Interviewer: What surface of the target does the binder cover?

Designer: A patch of strand, loop and adjoining helix on the single-stranded DNA-binding protein of Adonisia turfae. No experiment stands behind the structures or binding outcomes here; both are predictions.

Interviewer: The target sequence is MMNQPNKRTHLIATNNTVILIGNLGDDPKTYVKNGNIFVRLSLATTDSYKDAETGAWMKRKPIWHTVFINSKSVQEYALRFKKGDRIKVTASMSYRRSTISAKGYAQTFTEAVITASRIEDASIPKAQNDAQDIA

The starting nanobody is QVQLQESGGGLVQAGGSLRLSCAASGRTSRIFPMGWFRQAPGTEREFVAAILRRNGNTYYADSVKGRFTISIDKAKNTVYLQMNSLKPEDTAVYYCAADVITDDPPGKRYWGQGTQVTVSS

Modelled complex:
Amino acid sequence: MMNQPNKRTHLIATNNTVILIGNLGDDPKTYVKNGNIFVRLSLATTDSYKDAETGAWMKRKPIWHTVFINSKSVQEYALRFKKGDRIKVTASMSYRRSTISAKGYAQTFTEAVITASRIEDASIPKAQNDAQDIA
Amino acid sequence: QVQLQESGGGLVQAGGSLRLSCAASGRTSRIFPMGWFRQAPGTEREFVAAILRRNGNTYYADSVKGRFTISIDKAKNTVYLQMNSLKPEDTAVYYCAADVITDDPPGKRYWGQGTQVTVSS
């Protein structure tokens, strides 16, 4: 594939897509591993529901997601955002096994990994009257 | 395409200082990080320092923290590595690197030709 582009008529379609829309809990964090820069996001998604008895809209406790960004173009764009900003993340799921060794014991666990392929600004537009008025 | 040209290497006594420069030319608007690596004979190339062009954030290998400072002049597309308190262990060929954002991930890293830094006892 990298040396010659192939026609895609022989590929079986697959999909591994997660979409998250929410607010950043902190500025994007950067770290370096083996001379490469990686970015990690903390993103809160907050579900709403309509109370069957009162009709009022209610919010559930936020769900916190850790989102990793490996693509340099997505990293560069993500660094524009700050704590509290609302973004849309298009990502894929994978799983990694981790082993912790302590006191002669090894314990293995599986972690879900969310890796972004796309970040979009999802801020809610303000009414244009705010830009015009003197209060 | 991006071209990188290093300068500023040389011979210096232990405890001394050098300043390396790396000028980027070509399609530089797509450069995301720039940085420095080094390689001593018989070793793998190792990371030294990096700077993000967008926000100026810097990153250092543990072996150089507190002694080396990376900086950037965005107008000249030039990255500098100020190396203070040099030790014989810092002797290596120093390479400038720039990562260029492409339409086809993971992007491409461009390298300079390298500049020799030699620190004598």

Numbering runs sequentially along each chain, and all changes are in the binder. First, R54N, I101L and P105V: keep or toss?

Designer: Toss; predicted binding worsens. In CDR2, R54 forms a salt bridge with target E76 and lies against L79 and R80. In CDR3, I101 rests on target K72, S73 and E76, while P105 grazes S71. The variant cannot be placed reliably. Losing the bridge may matter, but no change is isolated.

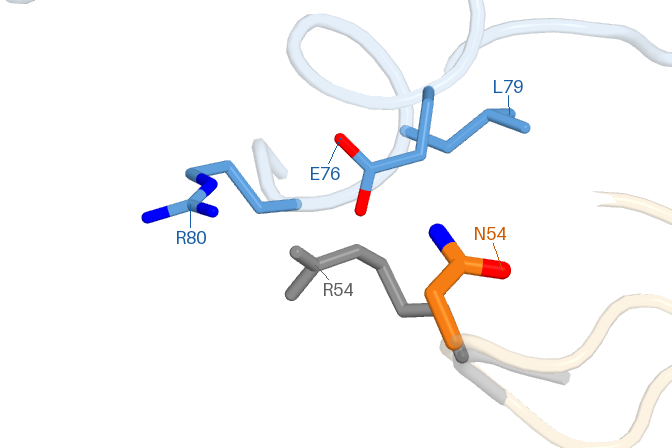
R54N beside target E76, L79 and R80, with the old side chain gray, the new orange and target residues blue. In every panel, a dashed line is a polar contact in that particular model; a bond that most other predictions lack is treated as absent in the text.

Interviewer: True or false: R54F, Y59F and D99G would favor binding.

Designer: False; they are predicted to disfavor it, leaving the position uncertain. They remove the charges that pair with target E76 and, from CDR3's D99, with K72. CDR2's Y59 also loses its hydroxyl, the likely hydrogen-bond partner of target T30.

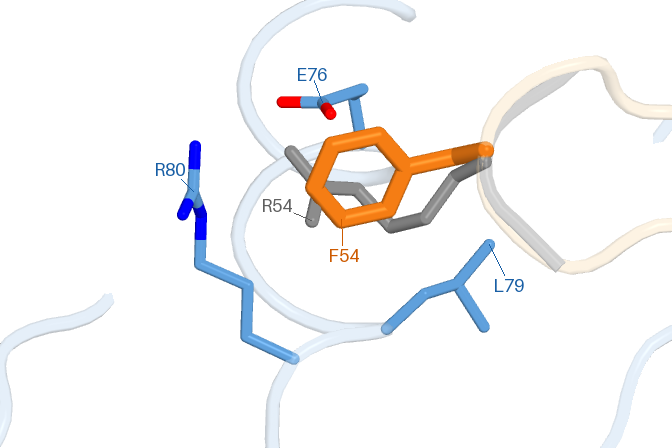
R54F overlaid on the earlier pose, near target E76, L79 and R80.

Interviewer: True or false: D99I alone changes binding very little.

Designer: False; predicted binding deteriorates, and no dependable arrangement emerges. Isoleucine cannot pair with target K72 as aspartate does, and might also disturb CDR3's shape.

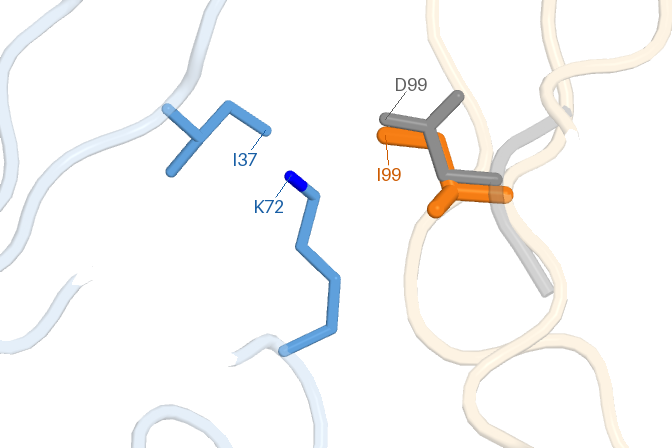
D99I with target I37 and K72.

Interviewer: Does the R54D, D99Y and P105Q design bind less well than the running best?

Designer: Yes, less well by prediction, with its placement unresolved. D54 would face target E76 with a like charge, tyrosine gives up the bridge to K72, and glutamine loosens a proline-stiffened loop. Any could contribute.

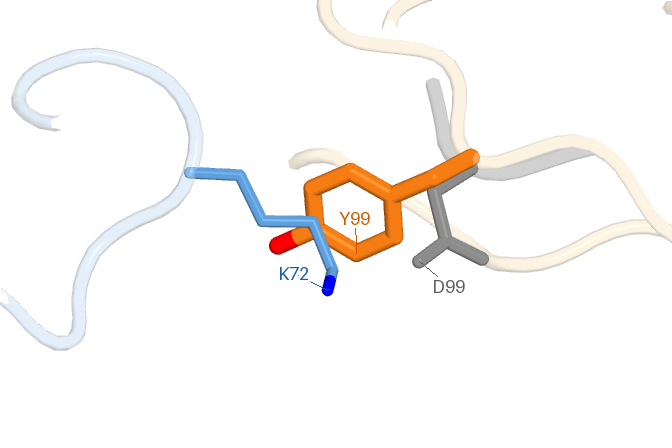
D99Y overlaid on the earlier pose, near target K72.

Interviewer: Does P106D leave binding unchanged?

Designer: No, predicted binding goes up, making this the running best. P106, in CDR3, only brushes target K72, whereas D106 hydrogen-bonds to it through its own backbone. Neighboring P105 gains backbone hydrogen bonds with target S71 and K72. Removing proline's ring plausibly lets the loop settle closer; no new salt bridge appears.

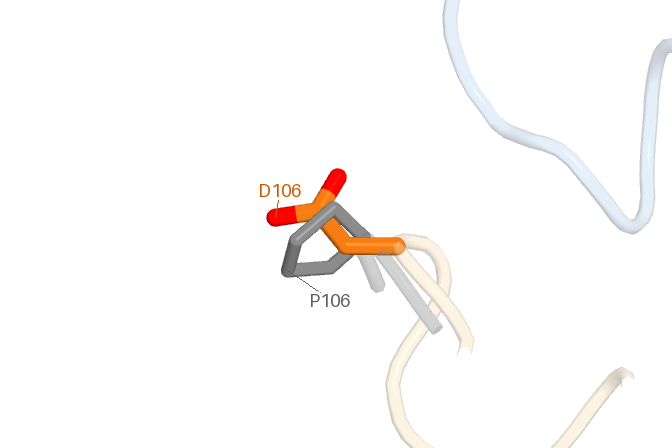
P106D, with no target residue close enough to draw.

Interviewer: With D106 carried forward, are N57R, T58P and D99I likely to be harmful?

Designer: Yes, predicted binding falls sharply and the placement is unreliable. N57 and T58, in CDR2, have no stable target contacts to lose, so suspicion falls on D99, which pairs with target K72.

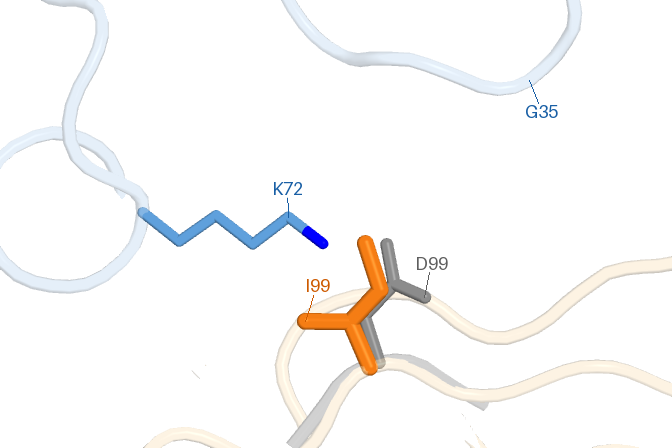
D99I overlaid on the earlier pose, near target G35 and K72.

Interviewer: D99I by itself, on this running best: keep or toss?

Designer: Toss; predicted binding is much worse, again without a trustworthy arrangement. Replacing the partner of target K72 is enough for a large drop, so the previous design says little about positions 57 and 58.

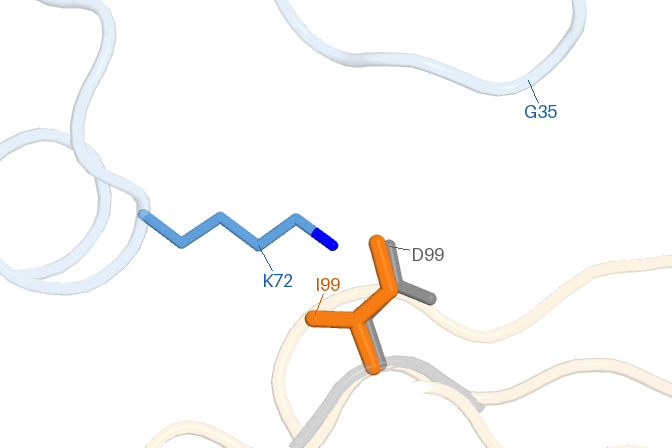
D99I superimposed on the earlier pose, beside target G35 and K72.

Interviewer: True or false: R109K would favor binding.

Designer: False; it is predicted to disfavor binding strongly, and the fit becomes uncertain. CDR3's R109 hydrogen-bonds to the backbone of target G35, in a loop. Lysine keeps the charge, so arginine's reach and branched hydrogen-bonding tip seem to be what count.

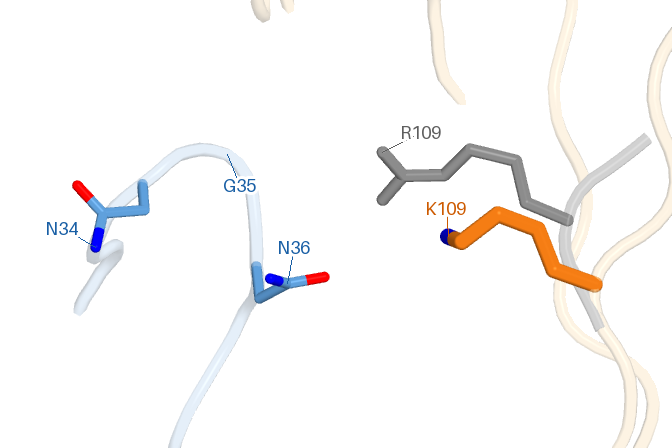
R109K beside target N34, G35 and N36.

Interviewer: True or false: F32Q changes binding very little.

Designer: False; predicted binding deteriorates badly, with no clear docking position. CDR1's F32 nestles against target I37 on the strand and Q75, E76 and L79 on the helix. Polar, flexible glutamine is probably a poor substitute for a broad hydrophobic ring there.

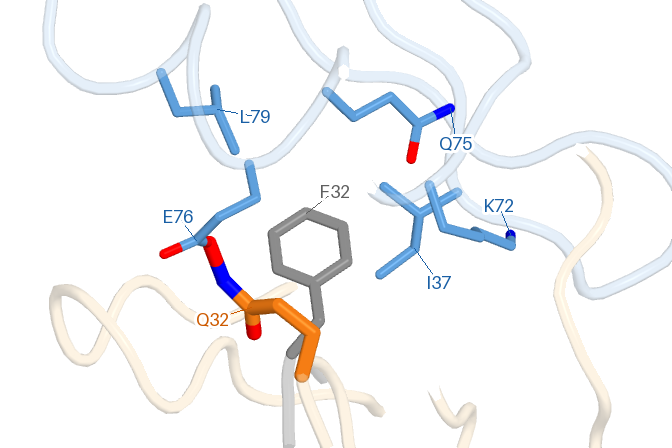
F32Q among target I37, K72, Q75, E76 and L79.

Interviewer: Does the L52E, D99Y and P105W design bind less well?

Designer: Yes, far less well in the model, which cannot place it firmly. CDR2's L52 touches target I37, an unwelcoming neighbor for glutamate. Tyrosine forfeits the bridge to K72, and tryptophan might crowd the backbone bonds to S71 and K72. Their effects cannot be separated.

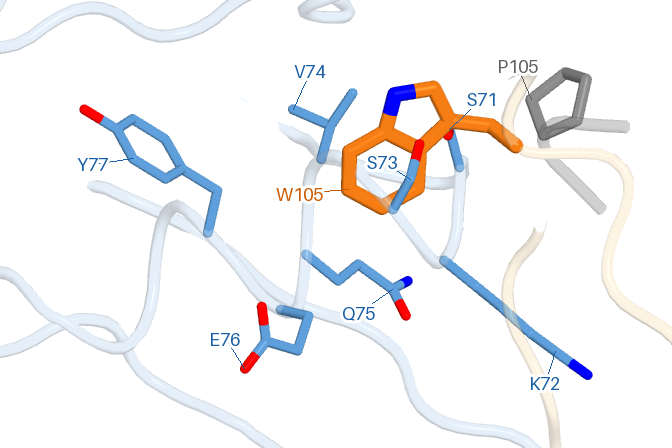
P105W overlaid on the earlier pose, along target S71 through Y77.

Interviewer: Do P105L, D106G and G107A leave binding unchanged?

Designer: Yes, about unchanged by prediction, so the running best stays. L105 trades proline's bonds with target S71 and K72 for a backbone hydrogen bond and packing with S73. G106 loses contact, but A107 leans on K72, which glycine only skims, and binder Y59 gains target Y31. Gains seem to offset losses.

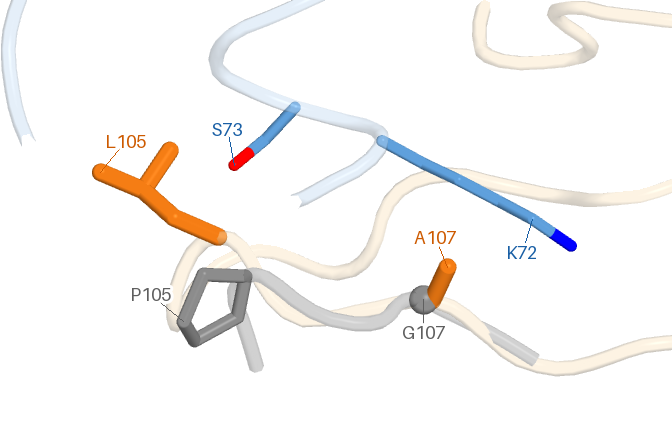
P105L and G107A near target K72 and S73, with the old binder overlaid on the new pose.

Interviewer: Are R54S, D99N and I101Y likely to be harmful?

Designer: Yes, very harmful by prediction, leaving the arrangement in doubt. Serine and asparagine cannot form the salt bridges to target E76 and K72, and tyrosine may be too bulky where I101 meets S73 and E76.

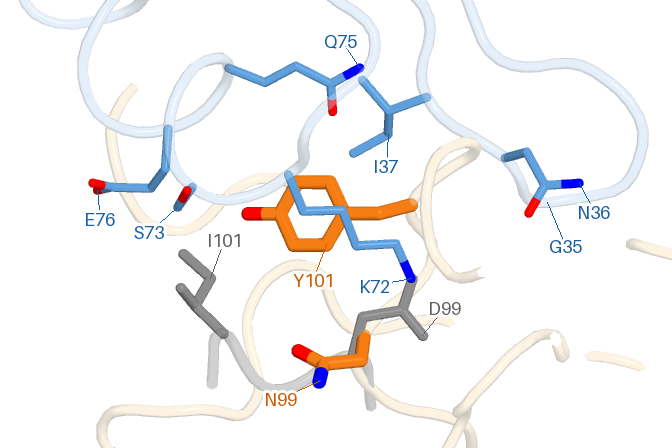
I101Y and D99N overlaid on the earlier pose, near target G35, N36, I37, K72, S73, Q75 and E76.

Interviewer: L52M, Y59L and I101N: keep or toss?

Designer: Toss; predicted binding worsens greatly, and the placement is unclear. Methionine stays hydrophobic beside target I37, but leucine lacks Y59's ring and hydroxyl for T30 and V32, and asparagine puts a polar group against the helix. None is individually implicated.

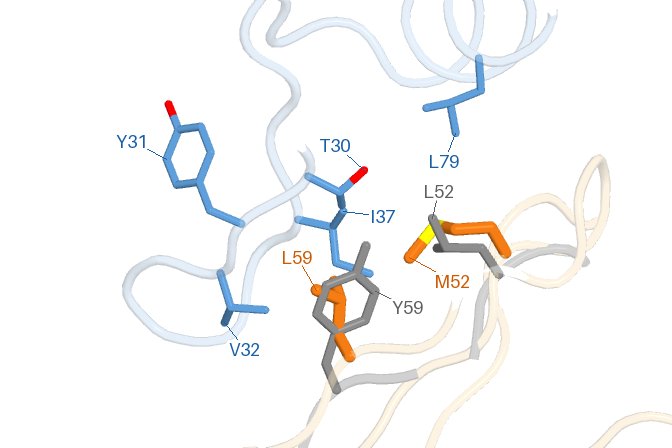
Y59L and L52M with target T30, Y31, V32, I37 and L79.

Interviewer: True or false: L52P would favor binding.

Designer: False; predicted binding drops steeply, with no reliable fit. Proline has less reach toward target I37 than leucine and may distort the CDR2 backbone.

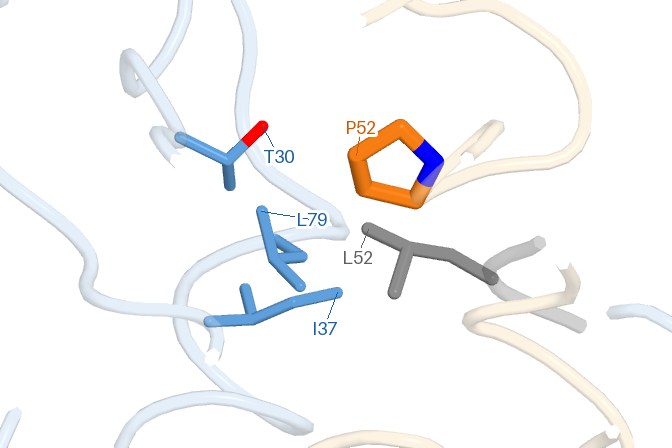
L52P near target T30, I37 and L79.

Interviewer: True or false: L52Y, N55D and I101F change binding very little.

Designer: False; computed binding deteriorates severely, and the position is unsettled. Rings could overfill the spaces where L52 meets target I37 and I101 meets S73 and E76. CDR2's N55, which just reaches target L79, also becomes charged.

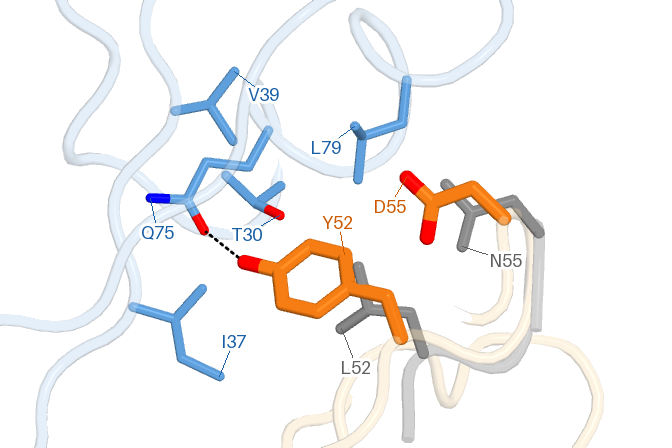
L52Y and N55D with target T30, I37, V39, Q75 and L79.

Interviewer: Does the N55W, Y59M and R109N design bind less well?

Designer: Yes, much less well by prediction, without a credible placement. Tryptophan adds bulk near target L79, methionine lacks the hydroxyl for T30, and asparagine may fall short of G35. The loss could come from any of them.

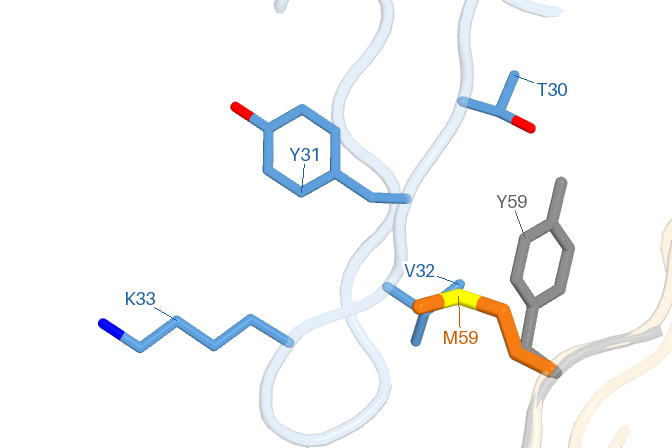
Y59M overlaid on the earlier pose, beside target T30, Y31, V32 and K33.

Interviewer: Do P33S, N57R and T58P leave binding unchanged?

Designer: No, predicted binding goes up greatly, giving a new running best. In CDR1, S33 only grazes target I37, on which proline sits. R57 now brushes target T30, and P58 stays out of contact. Elsewhere, binder F32 gains target K72, A50 gains I37, and L52 gains L79, while D99 loses K72, salt bridge included, and P105 loses its bond to S71. The changed residues' own contacts don't explain the gain. The binder may seat differently, but no single change can take credit.

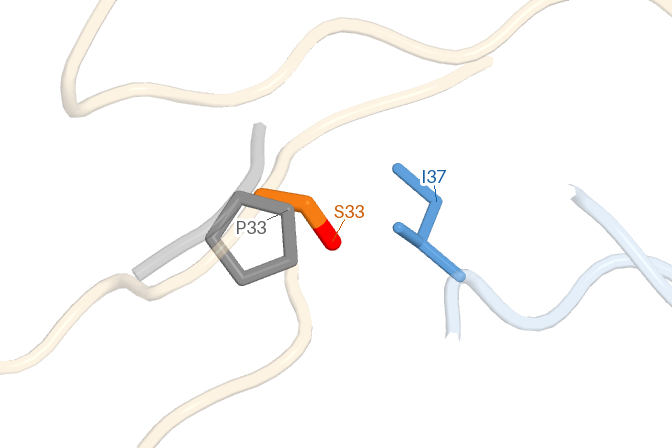
P33S beside target I37.

Interviewer: Which design is best overall?

Designer: That one, carrying P33S, N57R, T58P and P106D. It is predicted to bind far better than the start, with moderate confidence in its interface. Its sequence is QVQLQESGGGLVQAGGSLRLSCAASGRTSRIFSMGWFRQAPGTEREFVAAILRRNGRPYYADSVKGRFTISIDKAKNTVYLQMNSLKPEDTAVYYCAADVITDDPDGKRYWGQGTQVTVSS

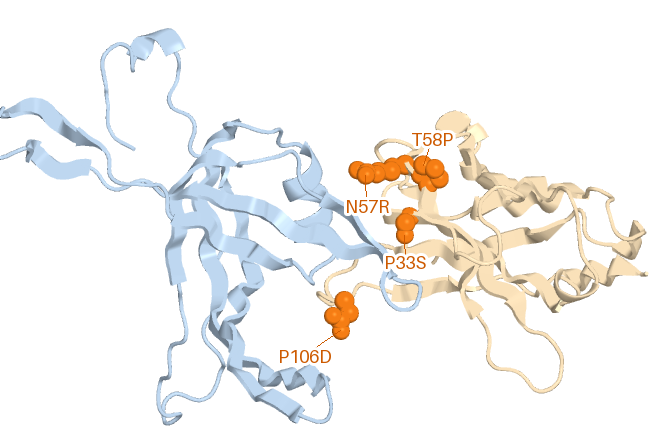
The final complex, with the target pale blue, the binder pale orange and side chains differing from the start as orange spheres.

Interviewer: What does this target want from a binder?

Designer: The predictions favor hydrophobic cover for target I37 and L79, from an aromatic ring at binder position 32 and leucine at 52, and arginine at 109 to hydrogen-bond with target G35 and N36. Framework F37 and F47 cover target G35, with F47 also reaching V32. Binder R54 pairs with target E76, Y59 bonds to T30, and I101 fits against the helix, though these three are only ever changed alongside others.

They also favor aspartate at 99, although the best design does without its salt bridge, so it may help shape CDR3. Positions 105 to 107 seem adaptable, with backbone bonds to the start of the target helix and aspartate preferred over proline at 106. S33, R57 and P58 are favored as a set. The changes to avoid most clearly are glutamine at 32, proline at 52, isoleucine at 99 and even lysine at 109.